The target is Nitrogen regulation protein C, from Alcaligenaceae.

Target sequence, possibly a single domain: MKTNSFNKKQATEKHVKANKADEENKLTNKNRPFTMDLMTNREREIFLLIKKGLTSKECAIALDLSVRTVEVHRTNLIQKYNVKNIVELVFRINQEERIKNKHP

Starting nanobody (VHH), numbered sequentially along the chain: QVQLVESGGGLVQAGGSLRLSCAASRSDGFIYRMGWYRQAPGKQRELVADISSLGRTNYADSVKGRFTIARDNAKNTAYLQMNSLKPEDTAVYYCNARVVRGEQNELWGQGTQVTVSS

Folding the sequences together gives this model.
Amino acid sequence: MKTNSFNKKQATEKHVKANKADEENKLTNKNRPFTMDLMTNREREIFLLIKKGLTSKECAIALDLSVRTVEVHRTNLIQKYNVKNIVELVFRINQEERIKNKHP
Amino acid sequence: QVQLVESGGGLVQAGGSLRLSCAASRSDGFIYRMGWYRQAPGKQRELVADISSLGRTNYADSVKGRFTIARDNAKNTAYLQMNSLKPEDTAVYYCNARVVRGEQNELWGQGTQVTVSS
């Protein structure tokens, strides 16, 4: 959705790679790899529990937070990674890990 | 039914070491925290140490620097390494697990005696 600004910032660094930058727009939001490095500590804690199948309510219990606080962090993750929902983020993070494991 | 199986207690000389283990015999929920409480005769049960499923630890001030808690999430097992033991560490040590999506929210082990002689 808000993709053009990301892609154009990447493209300014290398003219020869202009075509590759355009193709990467669809695979990654140019500065947004699907790794957990972009997460805050709290976002990472919540995300790891979500990966194990916990609901927001269960995450709140496990982390001694309010459900509202958990939901705010979930929203922040969705916005940070420009995904439709947390399920998509889990899928893309897992996909990135599989690629890394096959190509160490 | 989830049960906590404890091991590793006993009698040890002051300055010695013991290692306690606590394993969940099955996991029909998600154990988000495991740890030990202890109770000496005539005293209230107190937290010794606990560890979350994400590796975050807490220790009672009286054991900091001497005890180390660790967890193997794949085995649902926690370990308490107790070094530099003192007579005041003598107590029954109870494993505790906190659970979501389980039949019970909190589980307790049967207790294991730790006796530290001078």
């Amino acid at each position: 959705m808000k993709t053009n600004s990301f892609n154009k910032k990447q493209a300014t660094e290398k003219h020869v790679k202009a075509n590759k930058a355009d193709e990467e727009n669809k695979l990654t939001n140019k500065n947004r790899p699907f790794t957990m490095d972009l997460m805050t500590n709290r976002e990472r804690e919540i995300f790891l529990l979500i990966k194990k199948g916990l609901t927001s309510k269960e995450c709140a219990i496990a982390l001694d937070l309010s459900v509202r606080t958990v939901e705010v962090h979930r929203t922040n993750l969705i916005q940070k990674y420009n995904v439709k929902n947390i399920v998509e983020l889990v899928f893309r993070i897992n996909q990135e890990e599989r690629i890394k494991n096959k190509h160490p | 039914q989830v049960q906590l199986v404890e091991s590793g207690g006993g009698l040890v000389q002051a300055g010695g070491s013991l290692r306690l283990s606590c394993a969940a015999s099955r996991s029909d929920g998600f154990i988000y925290r495991m740890g030990w409480y202890r109770q000496a005769p005539g005293k209230q049960r107190e937290l010794v140490a606990d560890i979350s499923s994400l590796g975050r630890t807490n220790y009672a001030d009286s054991v900091k620097g001497r005890f180390t808690i660790a967890r193997d999430n794949a085995k649902n097992t926690a370990y308490l390494q107790m070094n530099s033991l003192k007579p005041e560490d003598t107590a029954v040590y109870y494993c505790n697990a906190r659970v979501v999506r389980g039949e019970q929210n909190e589980l307790w082990g049967q207790g294991t005696q730790v006796t530290v002689s001078s």

All structures and binding effects described here are predicted by computation, and none has been measured.

What happens when the binder's Tyr32, in the CDR1 loop, changes to Lys?

Prediction: The mutant ranks lower than the starting design, which remains the running best. Tyr32 rests against the target's Ile61 and Ala62, while the Lys version has no reliable bound arrangement. A flexible, charged chain is probably a poor cover for these nonpolar helix residues.

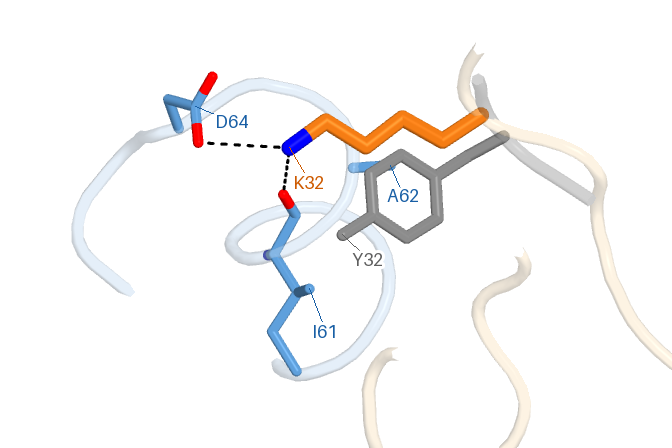
Tyr32 to Lys beside the target's Ile61, Ala62 and Asp64, with the old side chain gray, the new one orange and target residues blue. Throughout, dashed lines are the polar contacts of just the one model drawn; the text counts only contacts that most of the models share.

How does Tyr32 to His fare?

Prediction: Binding is expected to suffer. His keeps an aromatic ring, but the model cannot place this mutant with confidence. The smaller, more polar ring may cover the target's Ile61 and Ala62 less well than Tyr does.

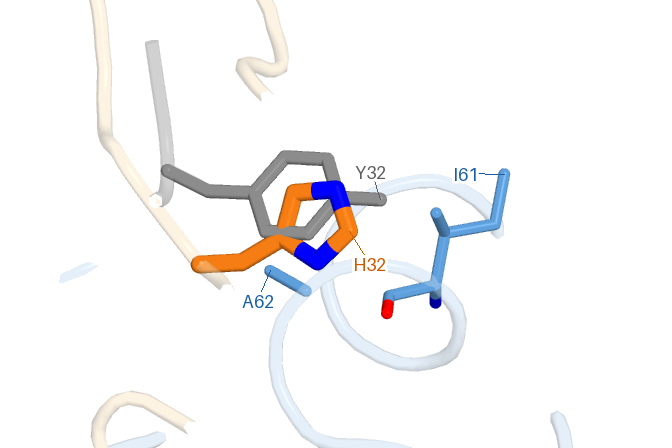
Tyr32 to His, with the target's Ile61 and Ala62.

In the binder's CDR2 loop, what does Leu54 to Ile do?

Prediction: This mutant ranks lower. The binder's Leu54 lies against the target's Glu45 and Leu48, whereas Ile keeps only Glu45. The two side chains are isomers, but Ile branches closer to the backbone, which seems to cost it the hydrophobic contact with Leu48.

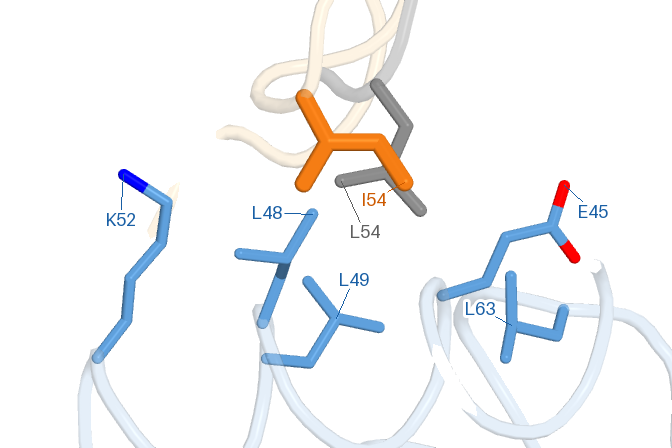
The binder's Leu54 to Ile, near the target's Glu45, Leu48, Leu49, Lys52 and Leu63.

What about Tyr32 to Glu together with Arg101 to Asn in CDR3?

Prediction: Predicted binding is greatly reduced, and the modelled complex becomes uncertain. Glu brings a charge to the spot facing the target's Ile61 and Ala62. Neutral Asn cannot reproduce the salt bridge from the binder's Arg101 to the target's Glu58. Either substitution could be responsible, or both.

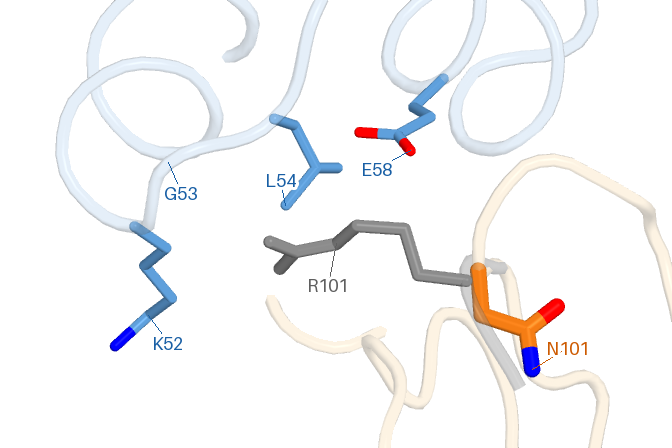
Arg101 to Asn, laid onto the earlier design's pose, with the target's Lys52, Gly53, Leu54 and Glu58.

How does the binder respond to Tyr32 to Leu?

Prediction: It ranks far lower. Leu is nonpolar, like the target's Ile61 and Ala62, yet no dependable binding mode emerges. Hydrophobicity alone appears insufficient here, and the reach and flat face of Tyr may matter too.

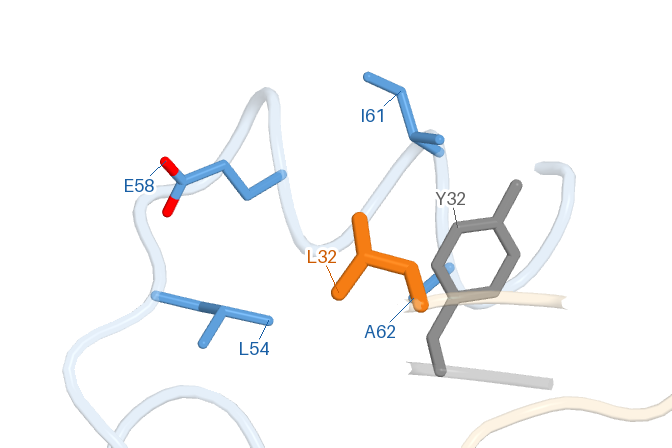
Tyr32 to Leu, with the target's Leu54, Glu58, Ile61 and Ala62.

What is the effect of Phe30 to Leu, also in CDR1?

Prediction: The substitution is expected to hurt badly. The binder's Phe30 nestles against the target's Leu49, Lys52 and Leu54, and with Leu the placement is unreliable. A broad ring can plausibly span both leucines and the hydrocarbon stem of the lysine in a way that a shorter, branched chain cannot.

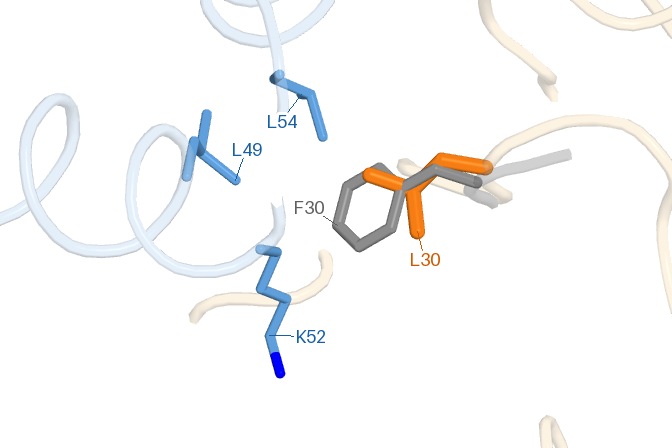
Phe30 to Leu, laid onto the earlier design's pose, with the target's Leu49, Lys52 and Leu54.

Where does Tyr32 to Ala leave the design?

Prediction: It ranks far below the running best. Ala trims the side chain to a methyl group, and the model no longer settles on a bound position. This suggests that the ring's contact with the target's Ile61 and Ala62 helps anchor the complex.

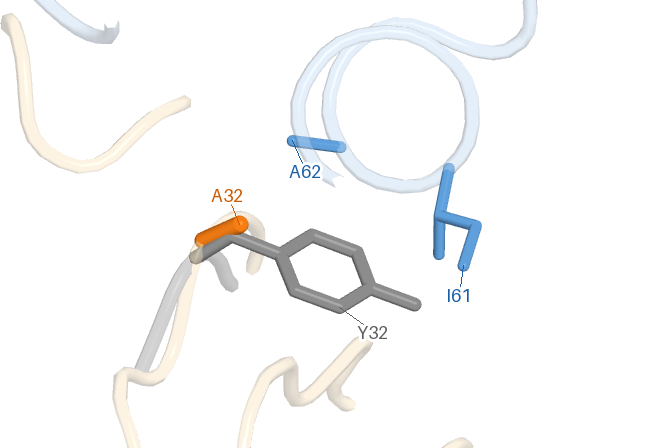
Tyr32 to Ala beside the target's Ile61 and Ala62.

What if the binder's Leu54 to Ile is paired with Arg101 to Tyr?

Prediction: Predicted binding drops steeply, with no trustworthy structure for the complex. Ile alone caused a smaller setback, so losing the Arg101 salt bridge to the target's Glu58 may add to the damage. Tyr101 is not tested separately, which leaves its own effect uncertain.

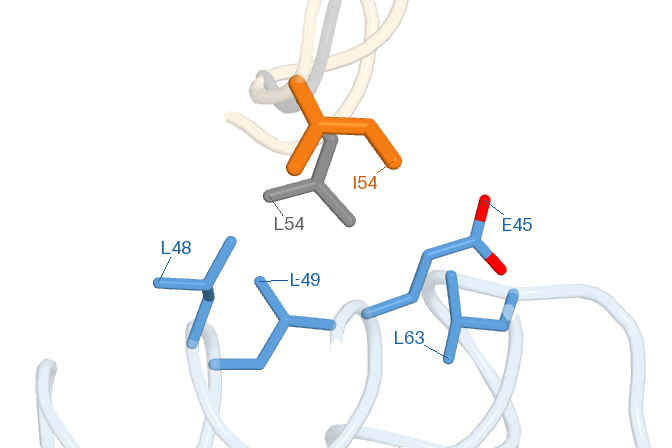
The binder's Leu54 to Ile, laid onto the earlier design's pose, with the target's Glu45, Leu48, Leu49 and Leu63.

Further along CDR3, what comes of Gln104 to Arg?

Prediction: Predicted binding is essentially unchanged, and the running best stays as it is. Neither Gln nor Arg makes lasting contact with the target, so the added charge apparently has nothing to act on.

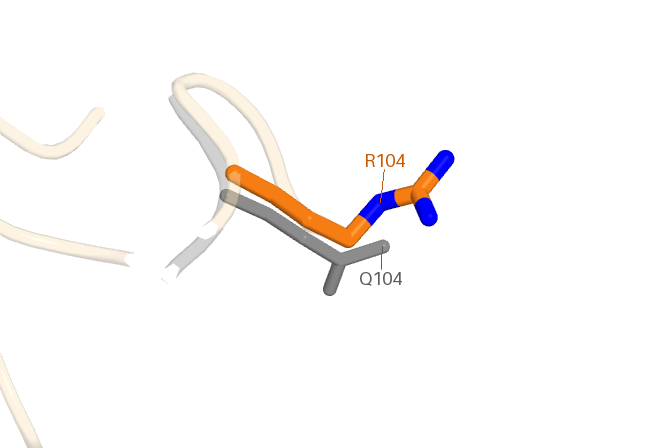
Gln104 to Arg, with no target residue close enough to be drawn.

How does Val100 to Arg, in the same loop, turn out?

Prediction: The mutant ranks far lower and cannot be positioned reliably. The binder's Val100 tucks against the target's Leu54, Glu58 and Ile61. Although Arg could in principle pair with Glu58, it is probably too long and polar for a spot flanked by hydrophobic side chains.

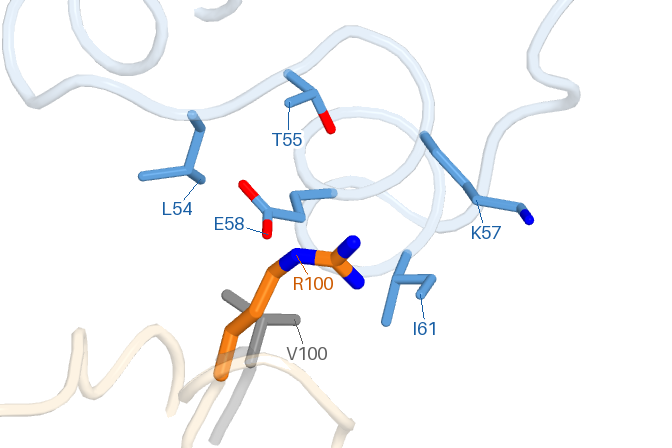
Val100 to Arg, laid onto the earlier design's pose, with the target's Leu54, Thr55, Lys57, Glu58 and Ile61.

Back in CDR1, what does Tyr32 to Met bring?

Prediction: Predicted binding is much reduced, and the binding mode is again in doubt. Met is long and nonpolar, but lacks the rigid ring that Tyr lays on the target's Ile61 and Ala62. Together with the Leu result, this points to a need for a particular shape.

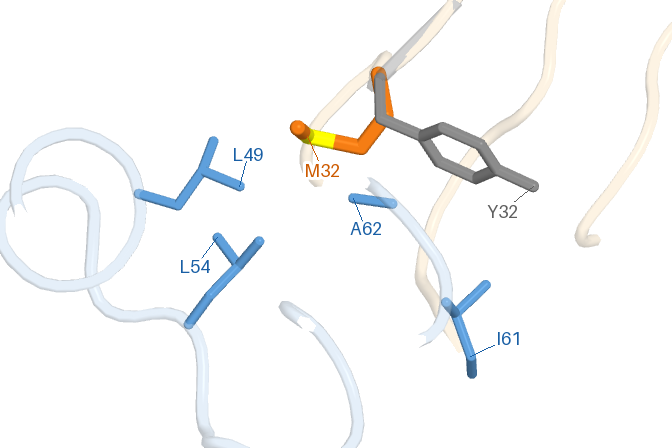
Tyr32 to Met, with the target's Leu49, Leu54, Ile61 and Ala62.

And Phe30 to His?

Prediction: This is expected to hurt severely. With His in place of the ring that meets the target's Leu49, Lys52 and Leu54, the model finds no convincing fit. Since Leu also fares poorly, the site seems to need both aromatic breadth and a largely nonpolar face.

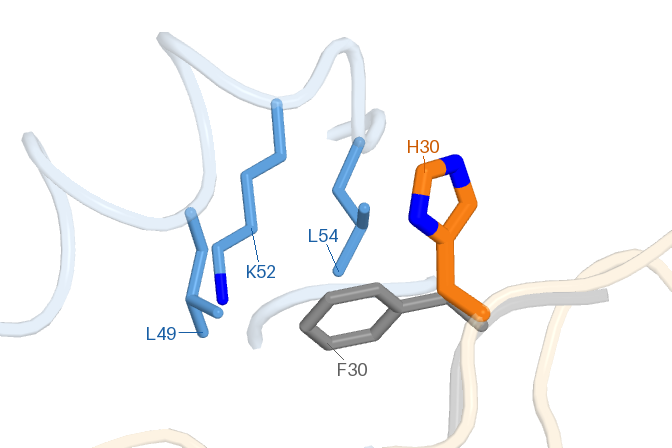
Phe30 to His, near the target's Leu49, Lys52 and Leu54.

What follows from combining Tyr32 to Ala with Leu54 to Asn in the binder?

Prediction: The double mutant ranks far lower, and its placement is unresolved. Polar Asn replaces the Leu that touches the target's Glu45 and Leu48, while Ala removes the ring from Ile61 and Ala62. Ala32 alone already causes a large drop, so little can be concluded about Asn.

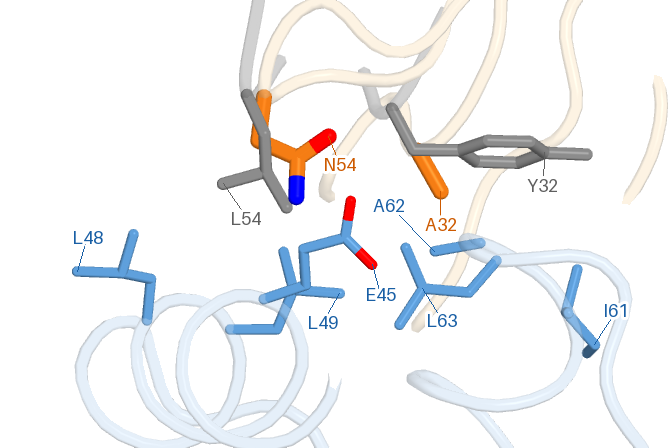
The binder's Leu54 to Asn and Tyr32 to Ala, with the target's Glu45, Leu48, Leu49, Ile61, Ala62 and Leu63.

What does Arg33 to Asn do in CDR1?

Prediction: The ranking stays about the same, and the substitution is not kept. The binder's Arg33 only grazes the target's Ala62, and Asn makes no persistent contact. That glancing touch seems to contribute little.

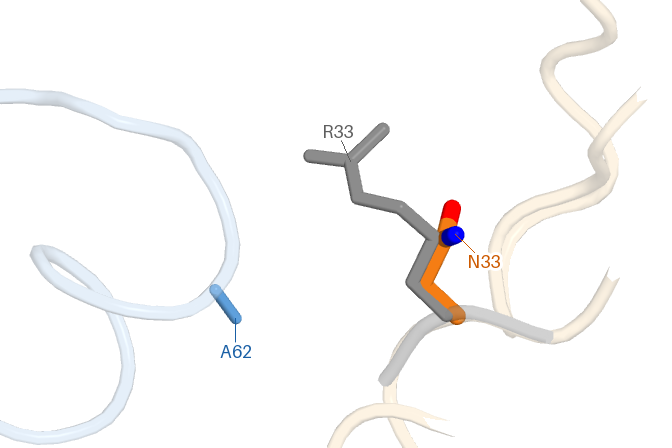
Arg33 to Asn beside the target's Ala62.

How do Phe30 to Glu and Val100 to Ala perform together?

Prediction: Predicted binding falls sharply, and the complex cannot be modelled confidently. Glu puts a charge where Phe met the target's Leu49, Lys52 and Leu54, and Ala offers less surface than Val to its Leu54, Glu58 and Ile61. Both plausibly weaken hydrophobic packing, but their effects cannot be separated.

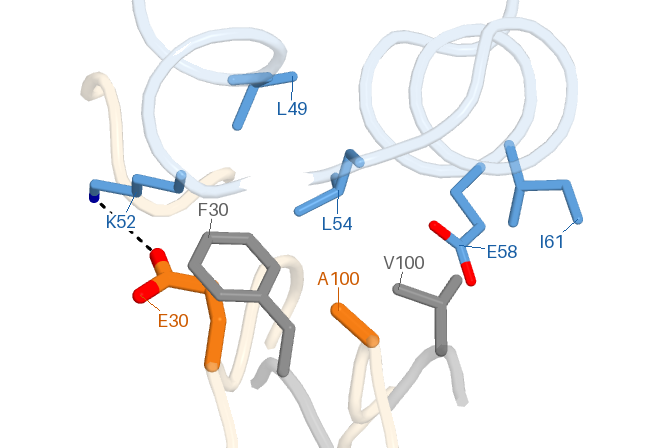
Val100 to Ala and Phe30 to Glu, with the target's Leu49, Lys52, Leu54, Glu58 and Ile61.

What happens with the binder's Leu54 to Phe?

Prediction: Predicted binding is improved, and this mutant becomes the running best. Phe retains the contacts with the target's Glu45 and Leu48 and also reaches Leu49 and Leu63. The larger ring appears to fill a leucine-lined patch that Leu covers only partly and Ile less still. Elsewhere, the binder's Arg101 gains a contact with the target's Leu54.

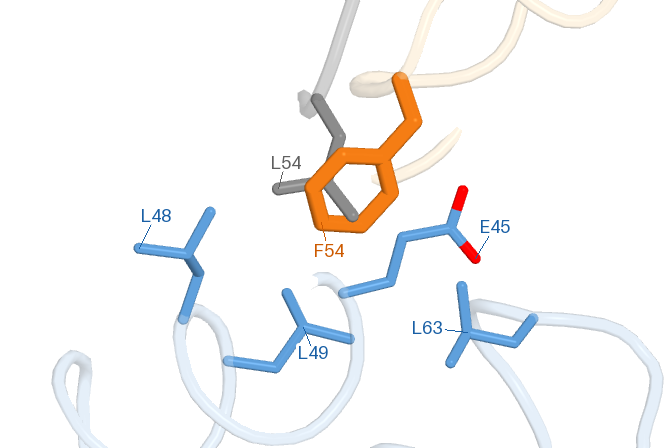
The binder's Leu54 to Phe, with the target's Glu45, Leu48, Leu49 and Leu63.

Starting from that design, what do Tyr32 to Val and Phe54 to Arg do?

Prediction: The pair ranks far lower, leaving the Phe54 design as the running best. No credible bound arrangement remains. Val lacks the ring that covers the target's Ile61 and Ala62, and Arg brings a charge toward its Leu48, Leu49 and Leu63, despite a possible partner in Glu45. The loss cannot be assigned to either alone.

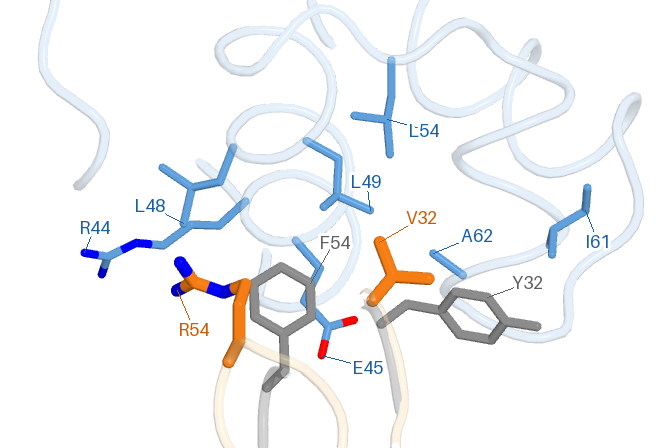
Phe54 to Arg and Tyr32 to Val, with the target's Arg44, Glu45, Leu48, Leu49, Leu54, Ile61 and Ala62.

What about Phe30 to Tyr along with Arg98 to Lys in CDR3?

Prediction: The mutant ranks higher, and both substitutions join Phe54 in the running best. Tyr30 meets the target's Leu49, Lys52 and Leu54 just as Phe did, consistent with a preference for a six-membered aromatic ring. The binder's residue 98 has no stable target contact as Arg or Lys. The contacts therefore do not explain the gain, and neither substitution can take sole credit.

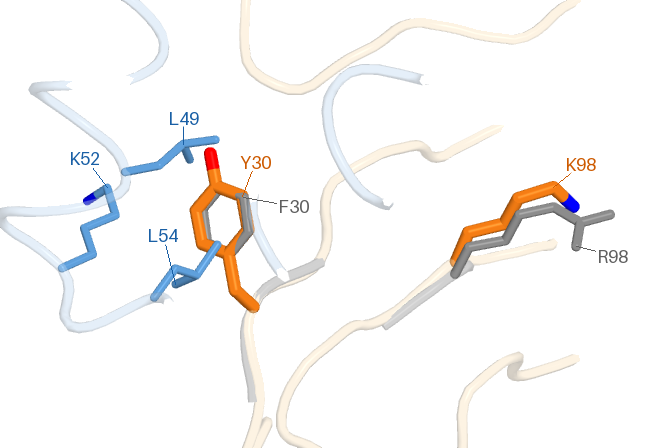
Phe30 to Tyr and Arg98 to Lys, with the target's Leu49, Lys52 and Leu54.

What does Asn105 to Tyr, in CDR3, do to this design?

Prediction: It is expected to help, and is carried into the running best. Neither Asn nor Tyr holds a contact with the target, but the neighboring residues change partners. The backbone of the binder's Gly102 now hydrogen-bonds to the target's Glu58, Glu103 forms a salt bridge with the target's Lys57, and Gln104 leans on the target's Ile61.

Meanwhile, the binder's Arg101 gives up its packing against Glu58 and a hydrogen bond to the backbone of the target's Lys52. Tyr105 probably acts indirectly, by shifting how the loop lies.

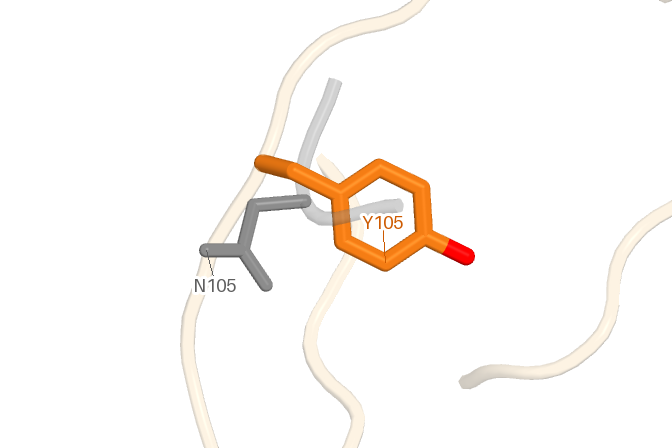
Asn105 to Tyr, with no target residue near enough to be drawn.

The best design overall carries Phe30 to Tyr, Leu54 to Phe, Arg98 to Lys and Asn105 to Tyr. It ranks far higher than the start, and its interface is predicted with confidence.

Final sequence: QVQLVESGGGLVQAGGSLRLSCAASRSDGYIYRMGWYRQAPGKQRELVADISSFGRTNYADSVKGRFTIARDNAKNTAYLQMNSLKPEDTAVYYCNAKVVRGEQYELWGQGTQVTVSS

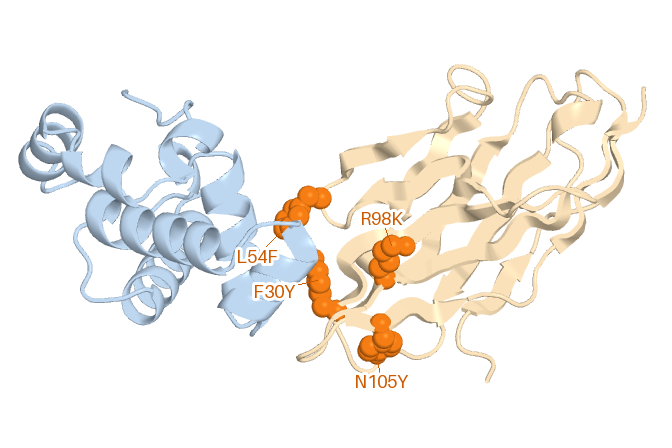
The whole final complex, with the target pale blue, the binder pale orange and the side chains that differ from the start as orange spheres.

The predictions favor a binder that lays aromatic rings on this target's largely helical, hydrophobic patch. Binder position 30 suits Tyr or Phe, against the target's Leu49, Lys52 and Leu54. Position 32 prefers Tyr, over the target's Ile61 and Ala62, to every replacement tried. Binder position 54 does best with Phe, which reaches the target's Glu45, Leu48, Leu49 and Leu63. Compact, nonpolar Val suits position 100, beside the target's Glu58 and Ile61.

Polar contacts accompany this core. The binder's Arg56 forms a salt bridge with the target's Glu45, though it also sits near the like-charged Arg42, and no mutant tests it. With Tyr105 present, the binder's Gly102, Glu103 and Gln104 engage the target's Glu58, Lys57 and Ile61, respectively.

The predictions argue against replacing the binder's rings at 30 and 32 with aliphatic side chains or His, against Ile at 54, and against charges at the hydrophobic anchor positions.